# A minibinder against a Rhizobium/Agrobacterium PIN domain protein

A phenylalanine stood out among the leucines, valine and methionine at this site on the target, a PIN domain-containing protein from the Rhizobium/Agrobacterium group. Charged and polar residues bordered this hydrophobic patch. Every structure and binding verdict here came from computational prediction, not measurement.

Target sequence: MILVDTSIWIDHFHSLDARLQSLLEQKQVLVHPFVIGEIGLGNLRQYDLVMQSMKRLHSIGKASDDDVLYFIRSNKLQGAGIGYVDAHLAAAAMLTPGTYLWTRDKRLQRIVENLGISPRL

Starting minibinder, 89 residues: SGEVKELIEKIAEAYRREAEEAEEEGDEERAERLRELAERLEELAEEIEDPETEIEIGEEVIEAIREADDGPYAMLYIVQLTNLIEELQ

Co-folded model of the target and the binder:
Amino acid sequence: MILVDTSIWIDHFHSLDARLQSLLEQKQVLVHPFVIGEIGLGNLRQYDLVMQSMKRLHSIGKASDDDVLYFIRSNKLQGAGIGYVDAHLAAAAMLTPGTYLWTRDKRLQRIVENLGISPRL
Amino acid sequence: SGEVKELIEKIAEAYRREAEEAEEEGDEERAERLRELAERLEELAEEIEDPETEIEIGEEVIEAIREADDGPYAMLYIVQLTNLIEELQ
Repeated sequence: MILVDTSIWIDHFHSLDARLQSLLEQKQVLVHPFVIGEIGLGNLRQYDLVMQSMKRLHSIGKASDDDVLYFIRSNKLQGAGIGYVDAHLAAAAMLTPGTYLWTRDKRLQRIVENLGISPRL
Repeated sequence: SGEVKELIEKIAEAYRREAEEAEEEGDEERAERLRELAERLEELAEEIEDPETEIEIGEEVIEAIREADDGPYAMLYIVQLTNLIEELQ
């Protein structure tokens, strides 16, 4: 299963991403609640229908704030230049067997590779 | 129940807005294609008379979307319809 970063969704809505389209068709996409929230802050065409559709996708379980703070400390992510939402996504993927985090952010991608949760796309 | 019919009607409205956007951007071929798709969906929604017809027509709408819409929203609409049809049986 592939957990998809917010920026990949946003780019897809501006210009179709064939890999995301294929993953959706194969039912291999997981969505994080915070990704839905970040998309919901954007300027979406078809806002209500898109948000309804996103909520019907398979959701990954959100890690607790305490688990994420432990995750940050244990993996020495402090000062790594990623946001708290990024840390939540990485933690959720690590806690969910068979799940990989798809991102194009260079800093997060390096962390994801070191954790062994980078997808082969 | 009418939930599939209502969703098809909402998707048709969405395609009319996408057609207006395509026209504003100067993509008249896409605008016409999406208007025709919206009209098709509206016609199909009007044919729904009972739960069995609702499932059959919902599947036909999914195929119509696959054939006509190569944009980024198509698969989200298809997934939502698929999940709703599966809830009915």

That phenylalanine, target F13, met binder P72 in a loop and Y73 and L76 in helix 4. Binder helix 1 ran past target R45 and Q46.

## Helices 1 and 4 and the loop beside target F13

The first variant combined A14V and T82S. Binder A14 had rested against target Q46, while T82 had no steady partner. Against the target, the pair made for a better predicted binder and was kept. V14 reached target L49 as well as Q46, and S82 hydrogen-bonded to target K27. The added hydrophobic contact, the new bond or both may have helped.

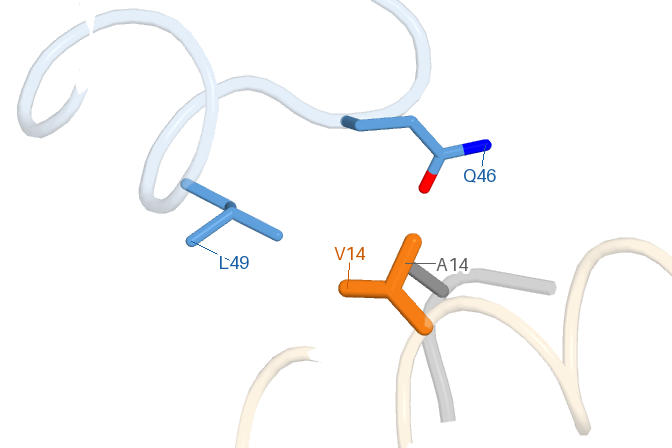
A14V beside target Q46 and L49, with the old side chain gray, the new one orange and target residues blue. Only one of the repeated predictions is pictured each time, with dashes for its possible hydrogen bonds; the description keeps to bonds found in a majority of the models.

E18L and N83W replaced a glutamate lying against target Q46 and an asparagine hydrogen-bonded to the backbone of target R56. The variant was predicted to be far weaker than the best design so far and was dropped. It could not be placed reliably on the target. Leucine cannot hydrogen-bond through its side chain, and tryptophan may have been too bulky, but neither was tested alone.

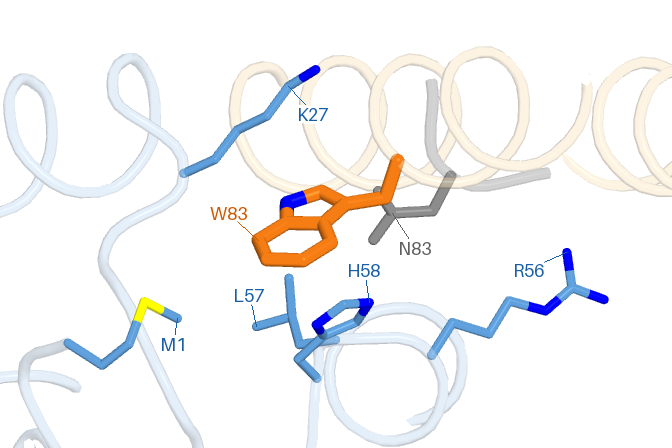
N83W near target K27, R56, L57 and H58.

E25Q, P72S, Y77W and S82T came next. Binder E25 had grazed target R45, Y77 had met L49, and S82 had bonded to K27. Binder P72 had sat against target H12, F13 and L16, with a backbone hydrogen bond to H12. Under these mutations, predicted binding was far worse, and they were discarded. The binder lay differently, with S72 brushing target S53, W77 against L16 and Q21, T82 against R45, and Q25 free. Losing the rigid proline may have unseated the loop, though the larger tryptophan could also have forced the move.

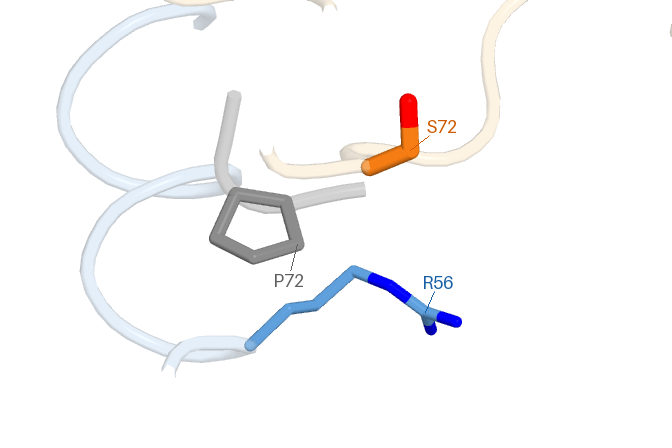
P72S near target R56, with the old binder laid onto the new pose.

R17N and E21Y altered helix 1, where R17 had only brushed target Q46 and E21 had formed a salt bridge with target R45. They made for a better modelled binder and were carried forward. N17 still only brushed Q46, while Y21 lay against R45 and binder E18 took over the salt bridge. The arginine plausibly benefited from having both an aromatic face and a carboxylate nearby.

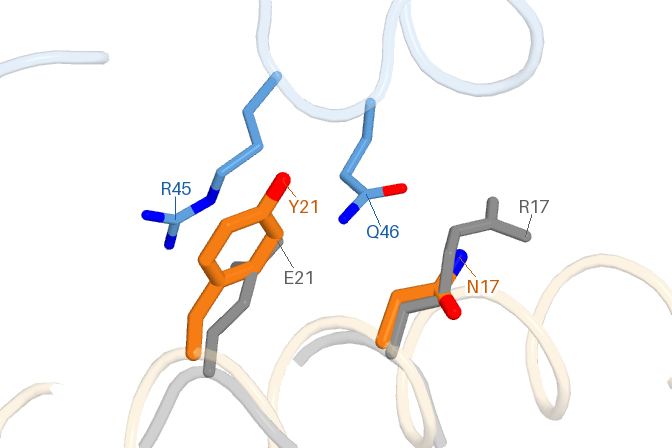
E21Y and R17N beside target R45 and Q46.

## The hydrophobic patch and its rim

I11A, Y73F, Y77R and V79H were tried together. Binder Y73 had covered target F13 and V50, and Y77 had met L49. More lightly, I11 had touched target L49, and V79 had touched L24 and L57. The variant was computed to be far weaker than the best design so far and was set aside. No dependable complex emerged. A charged arginine beside target L49 was one possible cause among several.

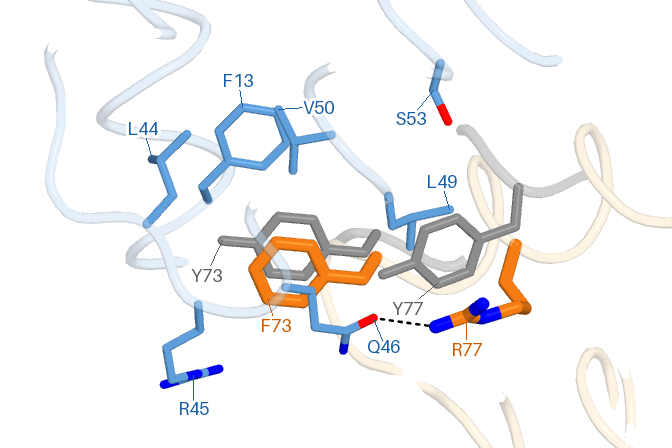
Y73F and Y77R among target F13, Q46, L49, V50 and S53.

M75G and Q80A shortened side chains on helix 4. M75 had rested on target L24 and E25, and Q80 on Q52, S53 and R56, hydrogen-bonding to S53. Under this pair, predicted binding was better, and both were kept. G75 skimmed target Q21 and L24, and A80 still met S53 and R56. Binder L76 traded target W9 and L24 for V50 and S53, V79 settled against L57, and R66 lost its salt bridge to target E25. Less bulk may have let the helix seat more snugly, outweighing the lost polar bonds.

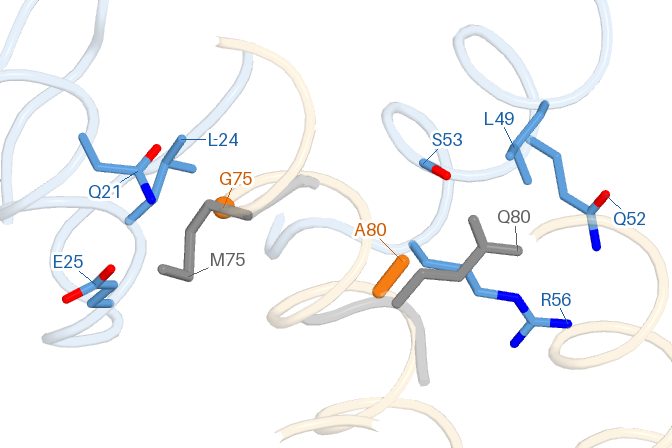
Q80A and M75G with target Q21, L24, E25, Q52, S53 and R56.

V14Y and Y73P replaced the valine against target Q46 and L49 and the tyrosine against F13 and V50. They made for a far worse predicted binder and were not retained. Y14 kept the valine's partners, but P73 made no lasting contact. Binder E18 lost a hydrogen bond to target Q46, although Y77 reached S53 and E87 paired with R56. Proline probably left the hydrophobic patch less covered, and crowding by Y14 may have contributed.

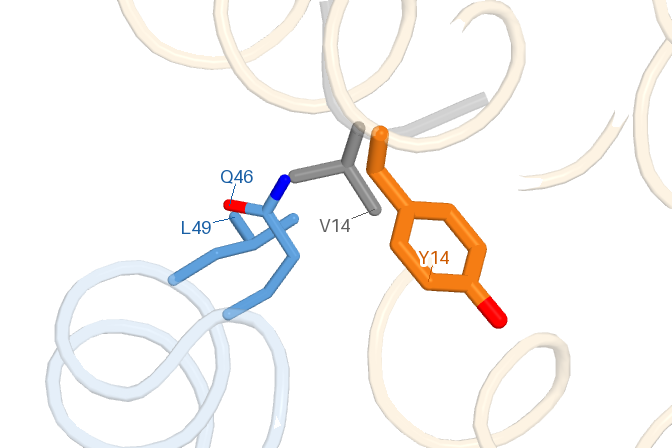
V14Y beside target Q46 and L49.

E18Q and A74L followed. Binder E18 had held a salt bridge to target R45 and a hydrogen bond to Q46, while A74 had no regular partner. This variant was modelled as weaker than the best design so far and was dropped. Q18 merely grazed Q46. L74 met target Q21, binder Y73 reached Q46, and R66 regained target E25. These gains apparently did not make up for the lost charge beside R45.

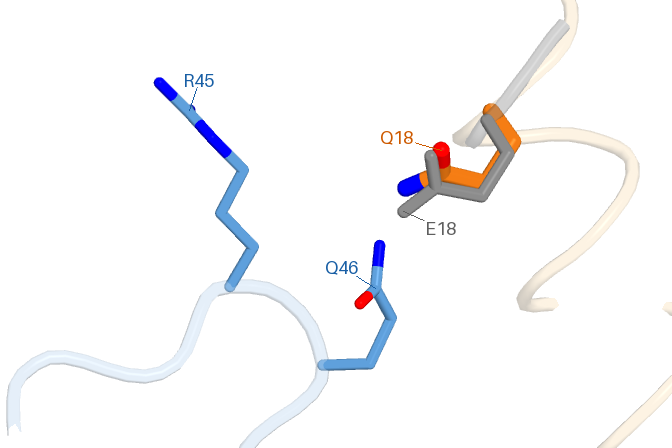
E18Q beside target R45 and Q46.

V14L and L76F enlarged hydrophobic side chains. Binder V14 had touched target Q46 and L49, and L76 had nestled among F13, V50, S53, M54 and L57. Under these mutations, computed binding was far worse, and neither was kept. The binder's placement became uncertain. A rigid phenyl ring may not have fitted where leucine did, although L14 could have shared the blame.

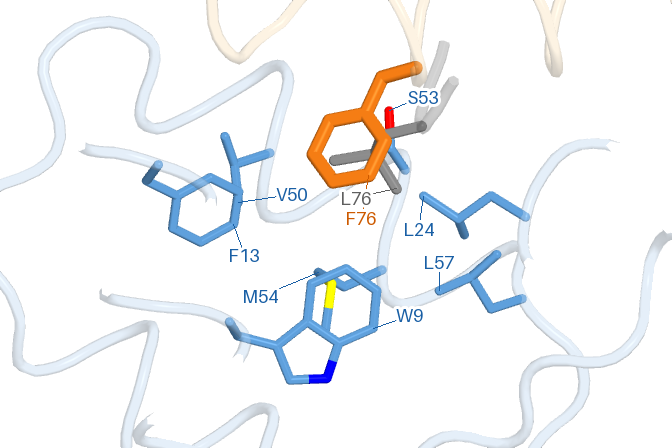
L76F among target W9, F13, L24, V50, S53, M54 and L57.

A80I and E87F changed an alanine set against target S53 and R56 and a glutamate just reaching R56. They made for a far worse predicted binder and were discarded. I80 kept the alanine's partners, and F87 found none that lasted. Binder R66 regained target E25, but I11 lost target L49 and L84 lost R56, suggesting that the branched isoleucine propped the surfaces apart.

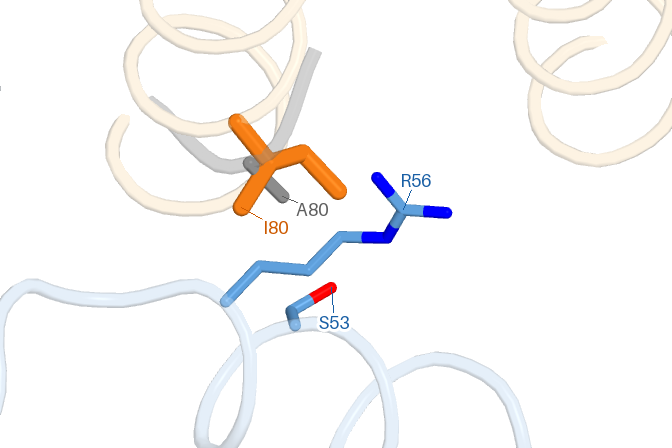
A80I beside target S53 and R56.

## The flanks near target Q46 and R56

V14A and N83S trimmed the valine touching target Q46 and L49 and the asparagine bonded to the R56 backbone. The variant was predicted to be weaker than the best design so far and was set aside. A14 no longer reached L49, S83 scarcely met R56, and binder E18 lost its bond to Q46. Both replacements seemed too short to maintain the old contacts.

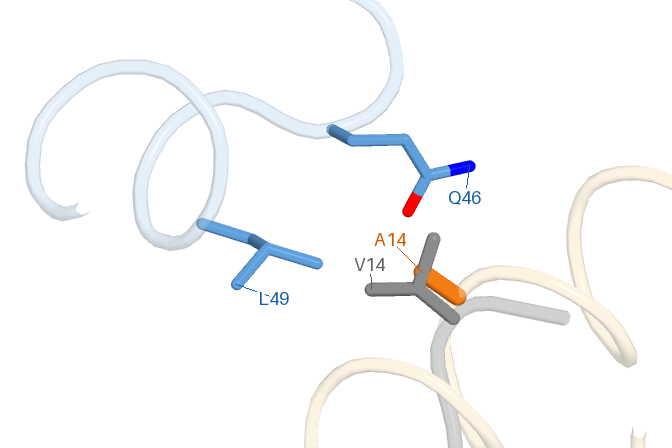
V14A beside target Q46 and L49.

Y21W and V79S replaced the ring on target R45 and the valine on L24 and L57. Under them, predicted binding was essentially unaffected, and the best design so far stayed in place. W21 spanned target R45 and Q46, S79 hydrogen-bonded to the L24 backbone, and binder E18 lost its salt bridge to R45. Gains and losses may have cancelled.

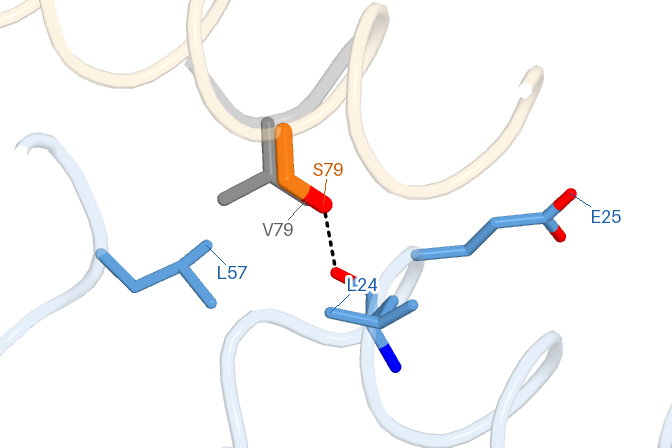
V79S near target L24, E25 and L57.

V14P, N17Q, E25N and L84S came together. Binder V14 had met target Q46 and L49, N17 had brushed Q46, E25 had paired with R45, and L84 had leaned on R56. The set made for a worse modelled binder and was dropped. P14 kept the valine's partners, Q17 and N25 disengaged, and S84 hydrogen-bonded to R56. Binder L7 also reached target R56, while Y73 and Y77 reached Q46. A proline straining helix 1, or the lost salt bridge, may have outweighed these additions.

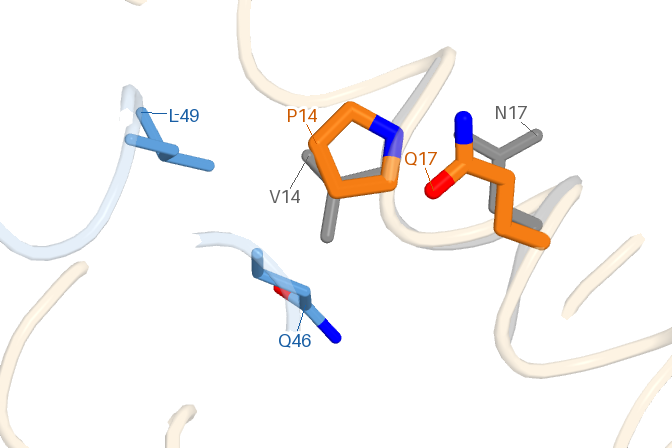
V14P and N17Q beside target Q46 and L49.

## Helix 4 and its neighbours

E18D and L76K altered the glutamate bonded to target R45 and Q46 and the leucine enclosed by F13, V50, S53, M54 and L57. The variant was computed to be far weaker than the best design so far and was discarded. It gave no trustworthy bound arrangement. Burying a lysine's charge in that pocket would likely be costly, and the shorter aspartate may also have missed its partners.

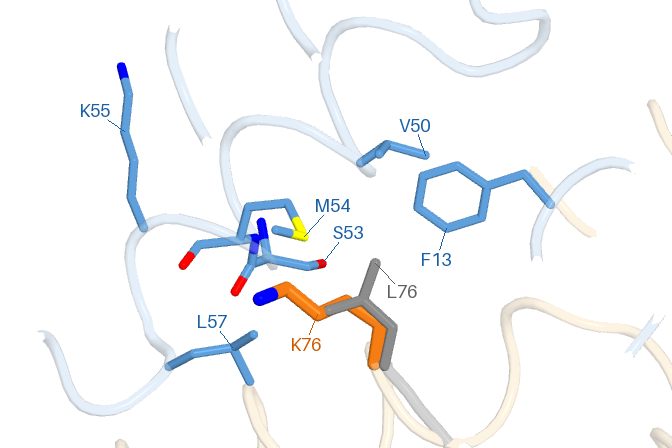
L76K among target F13, V50, S53, M54 and L57, with the variant laid onto the earlier design's pose.

V14A, Y73L, G75M and N83A were next. Binder V14 had touched target Q46 and L49, Y73 had covered F13 and V50, G75 had skimmed Q21 and L24, and N83 had bonded to the R56 backbone. Under these mutations, predicted binding was about the same, and the variant was not adopted. L73 kept the tyrosine's partners, M75 met target Q21, L24 and E25, and binder R66 regained its salt bridge. Meanwhile A14 lost target L49, L76 lost F13, S82 lost its bond to K27, and A83 only grazed R56. The methionine's packing may have offset these losses.

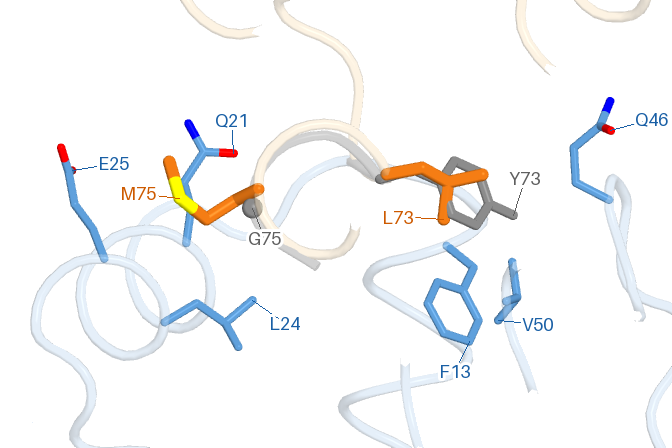
Y73L and G75M with target F13, Q21, L24, E25 and V50.

L7Y, Y73L, A74K and Y77F spanned helices 1 and 4. Binder L7 had lightly touched target L49, Q52 and R56, Y73 had covered F13 and V50, A74 had lacked a steady partner, and Y77 had met L49. Together they made for a better predicted binder and were carried forward. Y7 lay on target L49 and Q52 and hydrogen-bonded to S53, L73 kept F13, and F77 covered L49 and S53. K74 met target Q21 and, along with binder R66, paired with target E25. Binder E3 paired with target R56 and N17 bonded to Q46, though P72 lost L16. Fuller packing around L49 and complementary charges at the rim were both plausible causes.

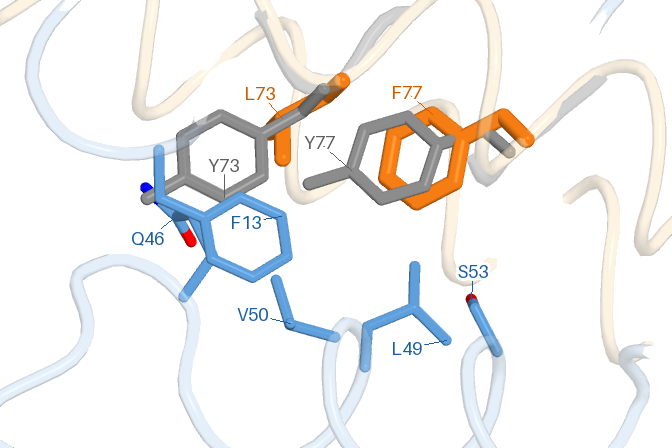
Y77F and Y73L among target F13, Q46, L49, V50 and S53.

I11V, R66K, F77I and N83Y were then combined. Binder I11 had met target L49, R66 had paired with target E25, F77 had covered L49 and S53, and N83 had touched H58 while bonding to the R56 backbone. The variant was predicted to be neither clearly stronger nor weaker than the best design so far and was not adopted. V11 only brushed L49, K66 disengaged, and I77 kept L49 alone. Y83 spread over target K27, L57 and H58, binder P72 regained L16, and L73 reached Q46, perhaps balancing the losses.

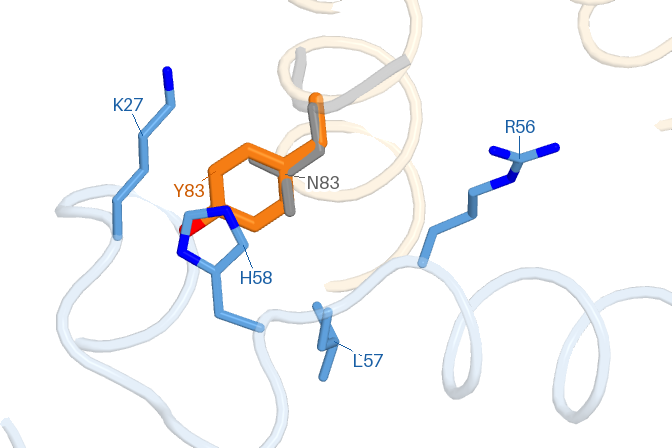
N83Y beside target K27, R56, L57 and H58.

## The whole interface

The best design overall carried L7Y, A14V, R17N, E21Y, Y73L, A74K, M75G, Y77F, Q80A and T82S. It was predicted to bind far better than the start, with a confidently modelled interface.

Final sequence: SGEVKEYIEKIAEVYRNEAEYAEEEGDEERAERLRELAERLEELAEEIEDPETEIEIGEEVIEAIREADDGPLKGLFIVALSNLIEELQ

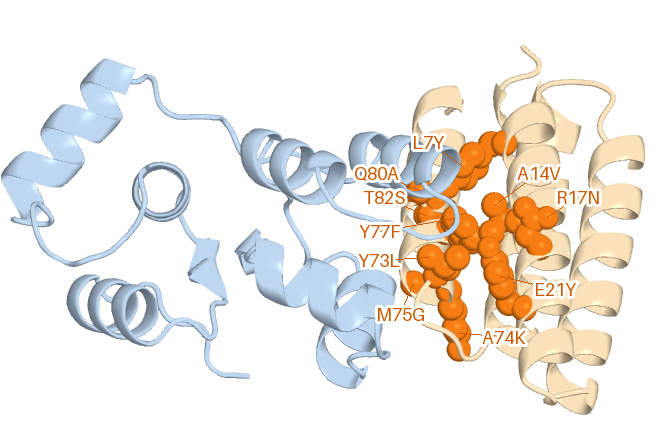
The final complex, with the target pale blue, the binder pale orange and side chains that differ from the start as orange spheres.

Because mutations came in groups, preferences at single positions remained inferences. The predictions favored a hydrophobic center: binder P72 against target H12 and F13, leucine or tyrosine at 73 over F13, and L76 among F13, V50, M54 and L57. They favored covering target L49 with binder Y7, V14 and F77, and keeping binder position 80 small against target S53. Binder position 75 accepted glycine or methionine, depending on the accompanying mutations.

At the rim, the predictions favored complementary partners: binder E18 and an aromatic at 21 for target R45, binder K74 and R66 for target E25, binder S82 for target K27, and acidic side chains plus the hydrogen bond from binder N83 for target R56 and its backbone. They disfavored variants that put lysine or phenylalanine at binder position 76, isoleucine at 80, arginine or tryptophan at 77, tryptophan at 83, or proline at 14 or 73, as well as those that gave up P72 or E18.